User: A histidine sits among the oily strand residues of this site on the hydrogenase assembly protein HupF, and a minibinder is modelled against it.

The target sequence is: MCLGIPAKIILLDENGQGEVDYLGTRVKTNLAFIENARPGDWVILHAGFAISRLDEEEARETLSLLRELASAQDP

The starting binder is: SLSRALRRYMKLTMKILFKKAERLFKKHMKEDGDDDDIAEMFEELAEAFAEFMEEIDDDDTEEVVDETDLEKAEELLGLITKFIKKIAKKS

The two are predicted to dock like this:
Amino acid sequence: MCLGIPAKIILLDENGQGEVDYLGTRVKTNLAFIENARPGDWVILHAGFAISRLDEEEARETLSLLRELASAQDP
Amino acid sequence: SLSRALRRYMKLTMKILFKKAERLFKKHMKEDGDDDDIAEMFEELAEAFAEFMEEIDDDDTEEVVDETDLEKAEELLGLITKFIKKIAKKS
Repeated sequence: MCLGIPAKIILLDENGQGEVDYLGTRVKTNLAFIENARPGDWVILHAGFAISRLDEEEARETLSLLRELASAQDP
Repeated sequence: SLSRALRRYMKLTMKILFKKAERLFKKHMKEDGDDDDIAEMFEELAEAFAEFMEEIDDDDTEEVVDETDLEKAEELLGLITKFIKKIAKKS
């Protein structure tokens, strides 16, 4: 099950192929459909494909909820 | 509760993605206003989004998010992804 997890761009090439920090793990990701993607930007991943960029506020909100979810699972 | 946090996460994520899809749709229709295929695809997506949000936005309920809810979320995410990929290929 995949709910579109936020990831941070680490690097990318001119063709939009790159790597993101996905919950602490470096993952190869197709970033070609994210306009003006730059290292440090936040994106939503689905099936190895970056489908949307998050602005700072959106990234903060989604990460806050994700941390809450991780906390609730931690006995 | 965990269910409330997950429900809020799903709502926020889908809103962000739908907003992107809507922006791309409006931009595309500005350039090619008679693209019936894209218009039909977006209409289907918008209907699915509205139905999902109505179902998941059942207030501050403590209802458990079950497997059916997660399956519907994955379907909607798939529709949004297909739309974004389709419209990117046309531009």

What lies around that histidine?

Expert: The target's His46 shares the strands with Ile44, Phe49 and Ile51. Loops supply Leu3 and Phe33, and a helical stretch runs from Glu58 to Ala72. The binder faces them with its first and third helices. Every structure and binding effect here comes from computation, not experiment.

User: All mutations are in the binder, and the first trial is p.Leu2His + p.Thr81Ile. Leu2 rests on the target's Leu69 and Ala72, while Thr81 touches Ile51 and hydrogen-bonds to His46. Is this variant predicted to bind worse than the start?

Expert: No, better, and it becomes the current lead. His2 keeps the same partners. Ile81 gives up the hydrogen bond but stays against Ile51, and the binder's Met14 and Ala73 reach the target's Leu3. A nonpolar side chain may suit the oily strands, though either mutation could be responsible.

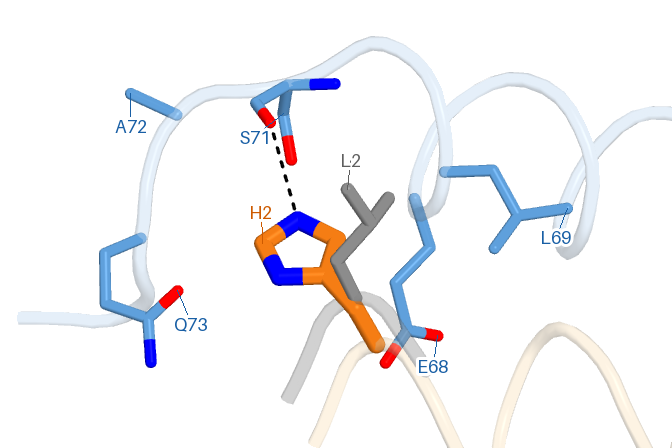
Binder mutation p.Leu2His near the target's Leu69 and Ala72, with the old side chain gray, the new one orange and target residues blue. Dashes in these pictures mark polar contacts in a single prediction; the text counts only contacts that most of the models share.

User: Next is p.Ile16His + p.Glu74Ile. Ile16 lies against the target's Leu54 and Glu58; Glu74 grazes Met1 and Leu3. Does this improve predicted binding, or is it a liability?

Expert: It's a severe liability, and no reliable complex emerges. A polar ring may sit poorly beside Leu54, but there are no contacts to check.

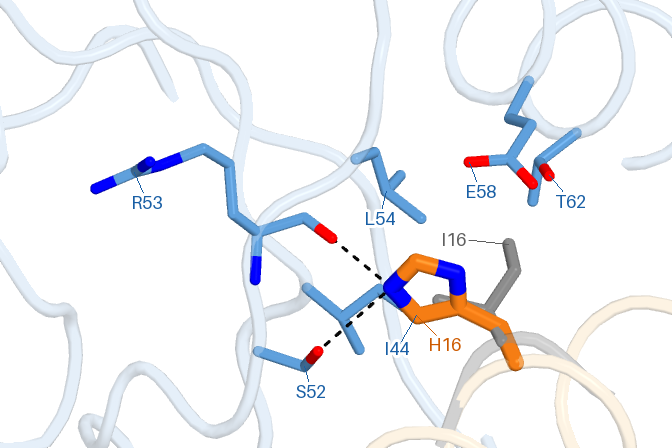
p.Ile16His amid the target's Ile44, Leu54 and Glu58.

User: In p.Ala5Leu + p.Leu17Phe, Ala5 starts against the target's Glu68 and Leu69, and Leu17 against Ile44 and Ile51. Is the variant expected to bind more tightly than the current lead?

Expert: No, about as tightly, so the lead stays. Leu5 keeps its partners and Phe17 adds Leu3 and Gly4, but the binder's Lys20 loses its hydrogen bond to Ile51. Gains and losses may cancel.

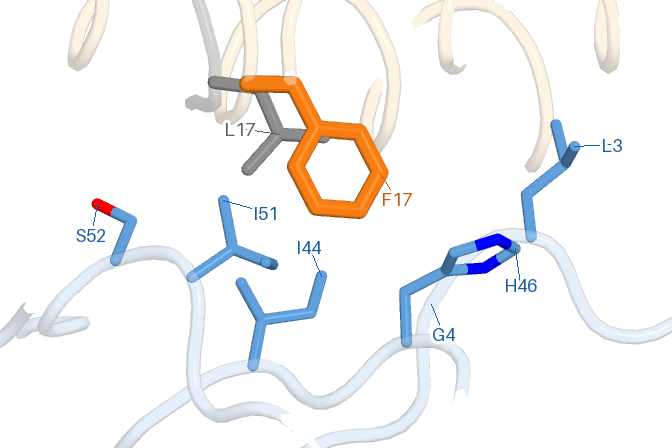
p.Leu17Phe beside the target's Leu3, Ile44 and Ile51.

User: What about p.Ala73Leu + p.Glu74Asp? Ala73 touches the target's Leu3, and Glu74 brushes Met1 and Leu3. Is predicted binding worse?

Expert: Yes, worse. Leu73 still meets Leu3, but Asp74 has no lasting contact and the binder's Met14 loses Leu3. The larger residue at 73 may crowd that loop.

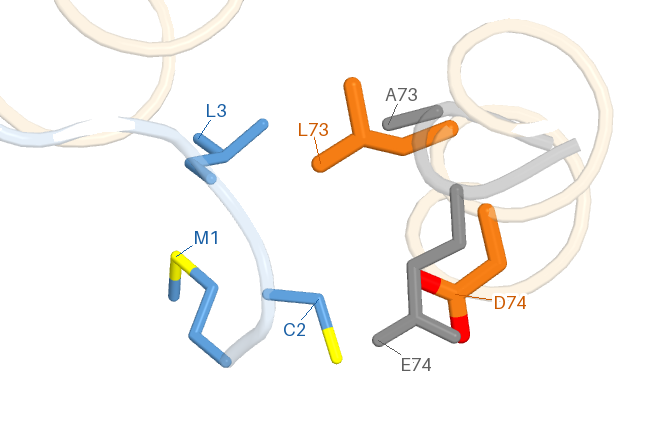
p.Ala73Leu + p.Glu74Asp by the target's Met1, Cys2 and Leu3.

User: Then comes p.Ala73Leu + p.Leu77Thr, where Ala73 touches the target's Leu3 and Leu77 spans Leu3 and His46. Is it a predicted improvement or a liability?

Expert: A liability. Leu73 keeps Leu3, but the short, polar Thr77 only skims His46, and several first-helix contacts go. Leu73 appears in both weaker variants, which makes it suspect without isolating it.

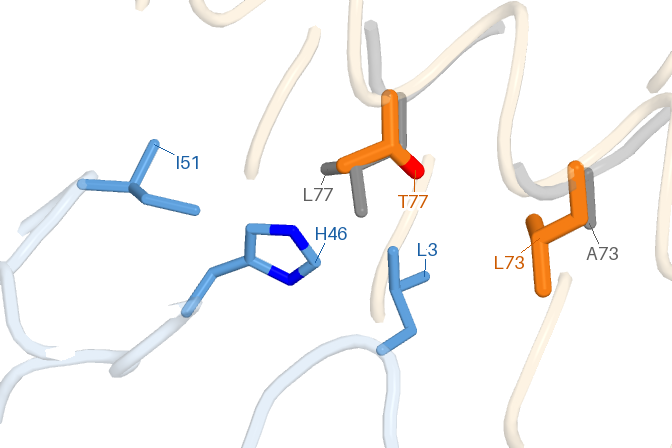
p.Ala73Leu + p.Leu77Thr near the target's Leu3 and His46.

User: For p.Leu70Ile + p.Ile84Trp, the old contacts are faint: Leu70 with the target's Met1, Ile84 with Phe33 and Ile51. Does the modelled variant bind more tightly?

Expert: No, far less tightly. Ile70 settles on Met1 and Trp84 on Ile51 and Ser52, while the binder's Lys85 loses Phe49. The bulky ring may disturb how the third helix sits, despite the firmer contacts.

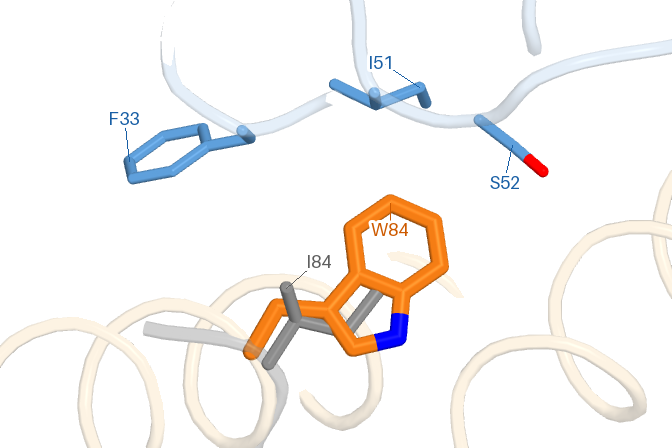
p.Ile84Trp near the target's Phe33, Ile51 and Ser52.

User: Take p.Lys20Val + p.Lys85Met. Lys20 hydrogen-bonds to the target's backbone at Phe33 and Ile51 and touches Ser52; Lys85 leans on Phe49. Is computed binding worse?

Expert: Yes, far worse, with no trustworthy placement of the binder. Valine's side chain cannot donate hydrogen bonds to backbone carbonyls, a plausible cause, though Met85 may contribute.

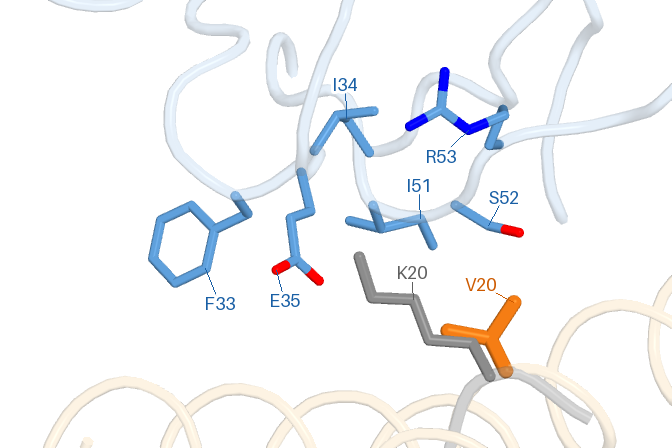
p.Lys20Val facing the target's Phe33, Ile51 and Ser52.

User: In p.Asp60Glu + p.Lys89Ala, neither the loop residue Asp60 nor the third-helix Lys89 holds a steady target contact. Is the pair predicted to help or hurt?

Expert: Neither; it's neutral and isn't kept. The replacements also stay clear of the target, which probably explains it.

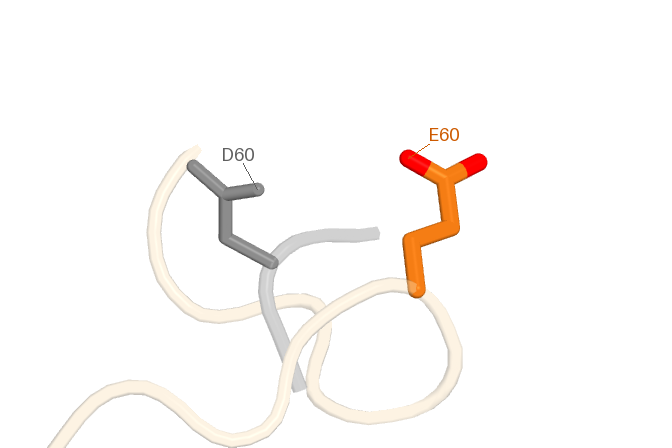
p.Asp60Glu, with the old binder laid onto the new pose and no target residue close enough to draw.

User: Now p.Leu17Ala + p.Lys19Arg. Leu17 contacts the target's Ile44 and Ile51, and Lys19 forms a salt bridge with Glu58. Is tighter binding expected?

Expert: Yes, tighter, and this becomes the current lead. Ala17 hardly reaches Ile51, and Arg19 keeps the salt bridge. The binder's Tyr9, Thr13 and Ile16 gain contact with Gly4, Leu3 and Ile44 respectively, while Met14 loses Leu3. Alanine may let the helix settle, or arginine may pair better with glutamate; the trial cannot separate them.

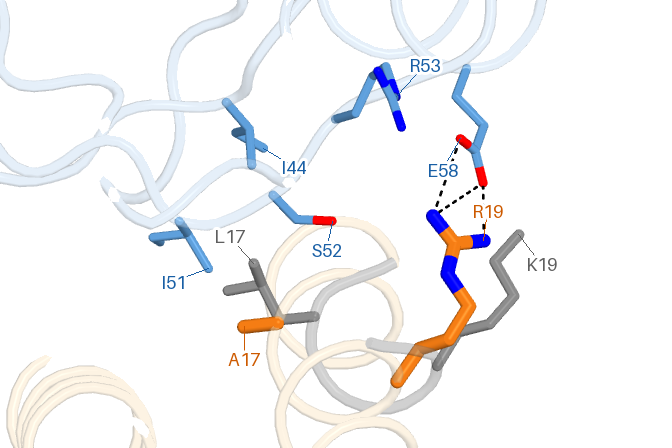
p.Leu17Ala + p.Lys19Arg near the target's Ile44, Ile51 and Glu58.

User: With p.Leu12Gly + p.Leu77Ile, Leu12 starts against the target's Glu61 and Thr62, and Leu77 against Leu3 and His46. Is this worse than the current lead in the predictions?

Expert: No, they're comparable, and the lead stays. Gly12 loses its contacts, while Ile77 keeps both partners and adds Ile51. Either position 12 matters little, or the added packing offsets its loss.

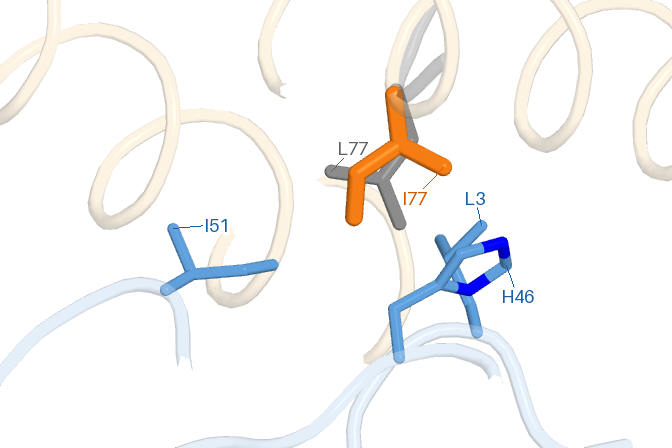
p.Leu77Ile among the target's Leu3, His46 and Ile51.

User: Next, p.Gly78Asp + p.Ile84Leu. Gly78 has no steady contact, and Ile84 now rests on the target's Phe49. Does it improve modelled binding, or is it a liability?

Expert: It's a liability. Asp78 hydrogen-bonds to His46 and Leu84 shifts to Phe33 and Ile51, but the first helix loses contacts with Leu3 and Gly4. The new bond apparently does not repay the disturbed packing.

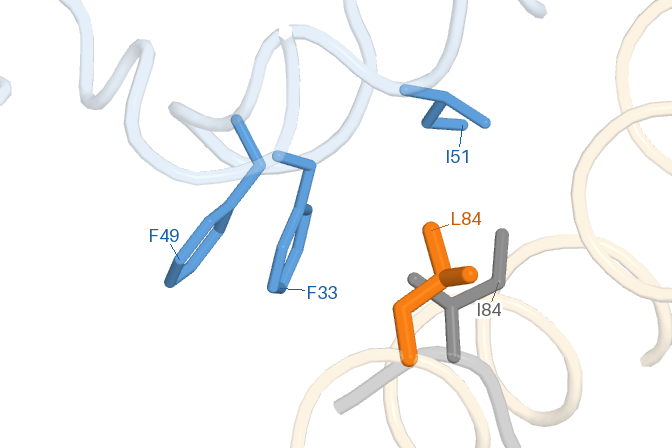
p.Ile84Leu beside the target's Phe33, Phe49 and Ile51.

User: Consider p.Leu12Met + p.Lys20Arg. Leu12 touches the target's Glu61 and Thr62; Lys20 touches Ser52 and bonds to the Phe33 and Ile51 backbone. Is predicted binding tighter?

Expert: No, about equally tight, so neither is kept. Met12 holds only Glu61, while Arg20 reproduces lysine's contacts. Given the valine result, position 20 seems to need a long hydrogen-bond donor.

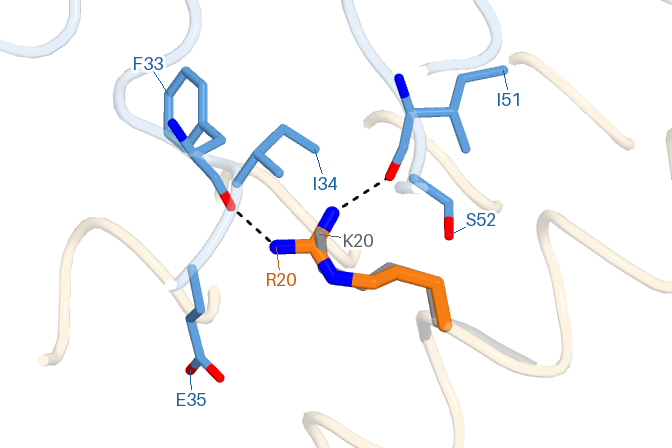
p.Lys20Arg facing the target's Phe33, Ile51 and Ser52.

User: In p.Ile16Leu + p.Ile84Ala, Ile16 starts against the target's Ile44 and Leu54, and Ile84 against Phe49. Is the variant expected to bind worse?

Expert: Yes, much worse. Leu16 retains only Leu54, Ala84 touches Phe33 instead of Phe49, and the binder's Lys20 loses Ser52 and its bond to Ile51. Isoleucine's branched shape may matter at either position, since every replacement so far comes in a weaker variant.

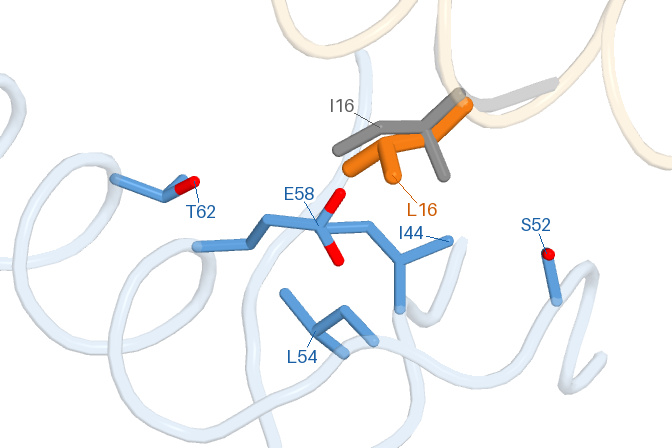
p.Ile16Leu near the target's Ile44 and Leu54.

User: What of p.Leu70Glu + p.Ala88Val? Leu70 grazes the target's Met1, and Ala88 touches Phe33. Is that a predicted gain or a liability?

Expert: Neither, and the lead is unchanged. Glu70 and the binder's Met10 meet Met1, and Val88 stays on Phe33. These edge positions appear to have some latitude.

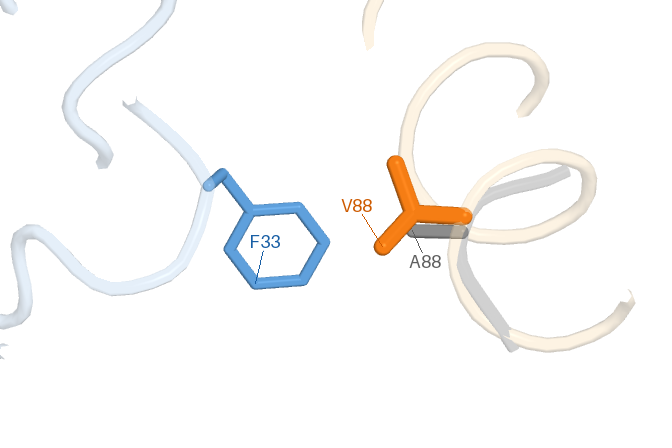
p.Ala88Val beside the target's Phe33.

User: Then p.Tyr9Arg + p.Arg19Lys. Tyr9 contacts the target's Leu3, Gly4, Thr62, Leu65, Leu66 and Leu69, and hydrogen-bonds to the Leu3 and Gly4 backbone. Arg19 pairs with Glu58. Is computed binding tighter?

Expert: No, far weaker, and no dependable complex forms. Earlier leads manage with Lys19, so suspicion falls on position 9, where a charge replaces an aromatic ring among leucines.

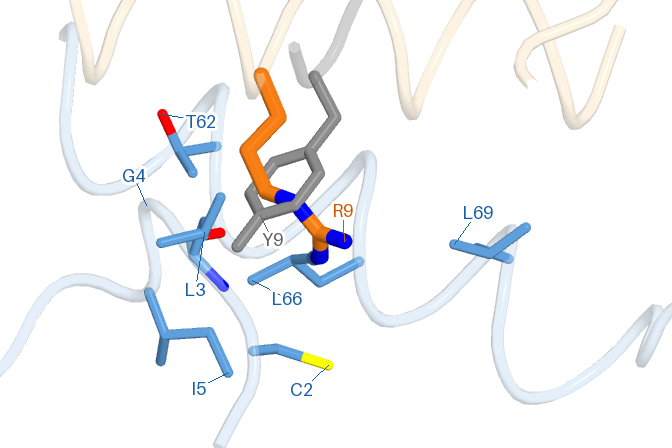
p.Tyr9Arg amid the target's Leu3, Gly4, Leu66 and Leu69.

User: In p.Arg19Ala + p.Ala73Arg, Arg19 has its salt bridge to the target's Glu58, and Ala73 touches Leu3. Is predicted binding worse?

Expert: Yes, far worse. Ala19 loses the bridge. Arg73 touches Leu3 and bonds to its backbone, but the binder's Tyr9 and Met10 stop packing against Leu3, and Ile16 loses Ile44. The missing charge pair, crowding at 73, or both could explain it.

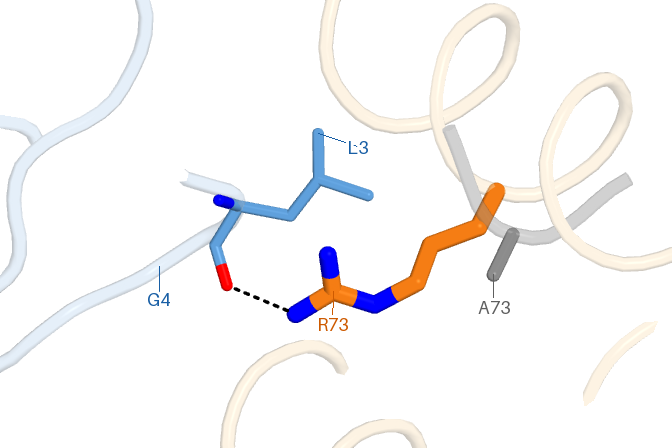
p.Ala73Arg by the target's Leu3 and Gly4.

User: And p.Leu77Glu + p.Ile81Leu? Leu77 spans the target's Leu3 and His46, while Ile81 covers His46, Phe49 and Ile51. Does this help modelled binding, or is it a liability?

Expert: It's a large liability. Glu77 keeps Leu3 and hydrogen-bonds to His46, but Leu81 loses Phe49, and the binder's Tyr9 no longer nestles against Leu3 and Gly4. Burying a carboxylate may cost more than its bond returns, consistent with the poor showing of polar Thr77.

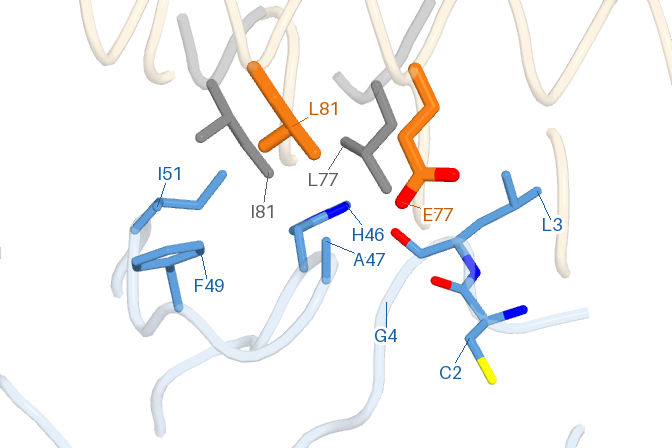
p.Leu77Glu + p.Ile81Leu around the target's Leu3, His46, Phe49 and Ile51.

User: Which design comes out best overall?

Expert: The one carrying p.Leu2His + p.Leu17Ala + p.Lys19Arg + p.Thr81Ile. It has a confidently modelled interface and is predicted to bind far better than the start.

Its sequence is: SHSRALRRYMKLTMKIAFRKAERLFKKHMKEDGDDDDIAEMFEELAEAFAEFMEEIDDDDTEEVVDETDLEKAEELLGLIIKFIKKIAKKS

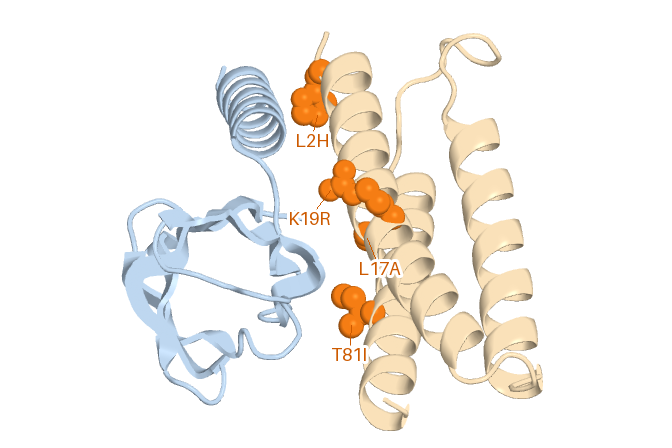
The whole final complex, with the target pale blue, the binder pale orange and side chains that differ from the start as orange spheres.

User: So what does this target want from a binder?

Expert: The mutations come in pairs, so individual preferences are inferences. On the binder's first helix, the predictions favor Tyr9 between the target's Leu3 loop and helical leucines, and Ile16 against Ile44 and Leu54. They favor a positive residue at 19 for Glu58, and lysine or arginine at 20 for the Phe33 and Ile51 backbone. Alanine suffices at 17.

On the third helix, they favor a small residue at 73, leucine or isoleucine at 77, and isoleucine at 81 and 84, covering the target's Leu3, His46, Phe49 and Ile51. Binder positions 5, 12 and 88 look tolerant.

They disfavor charge at 9, bulk at 73, reshaping 16 or 84, and acidic residues at 77 or 78. Even the target's polar His46 seems better served by nonpolar packing than by a hydrogen bond.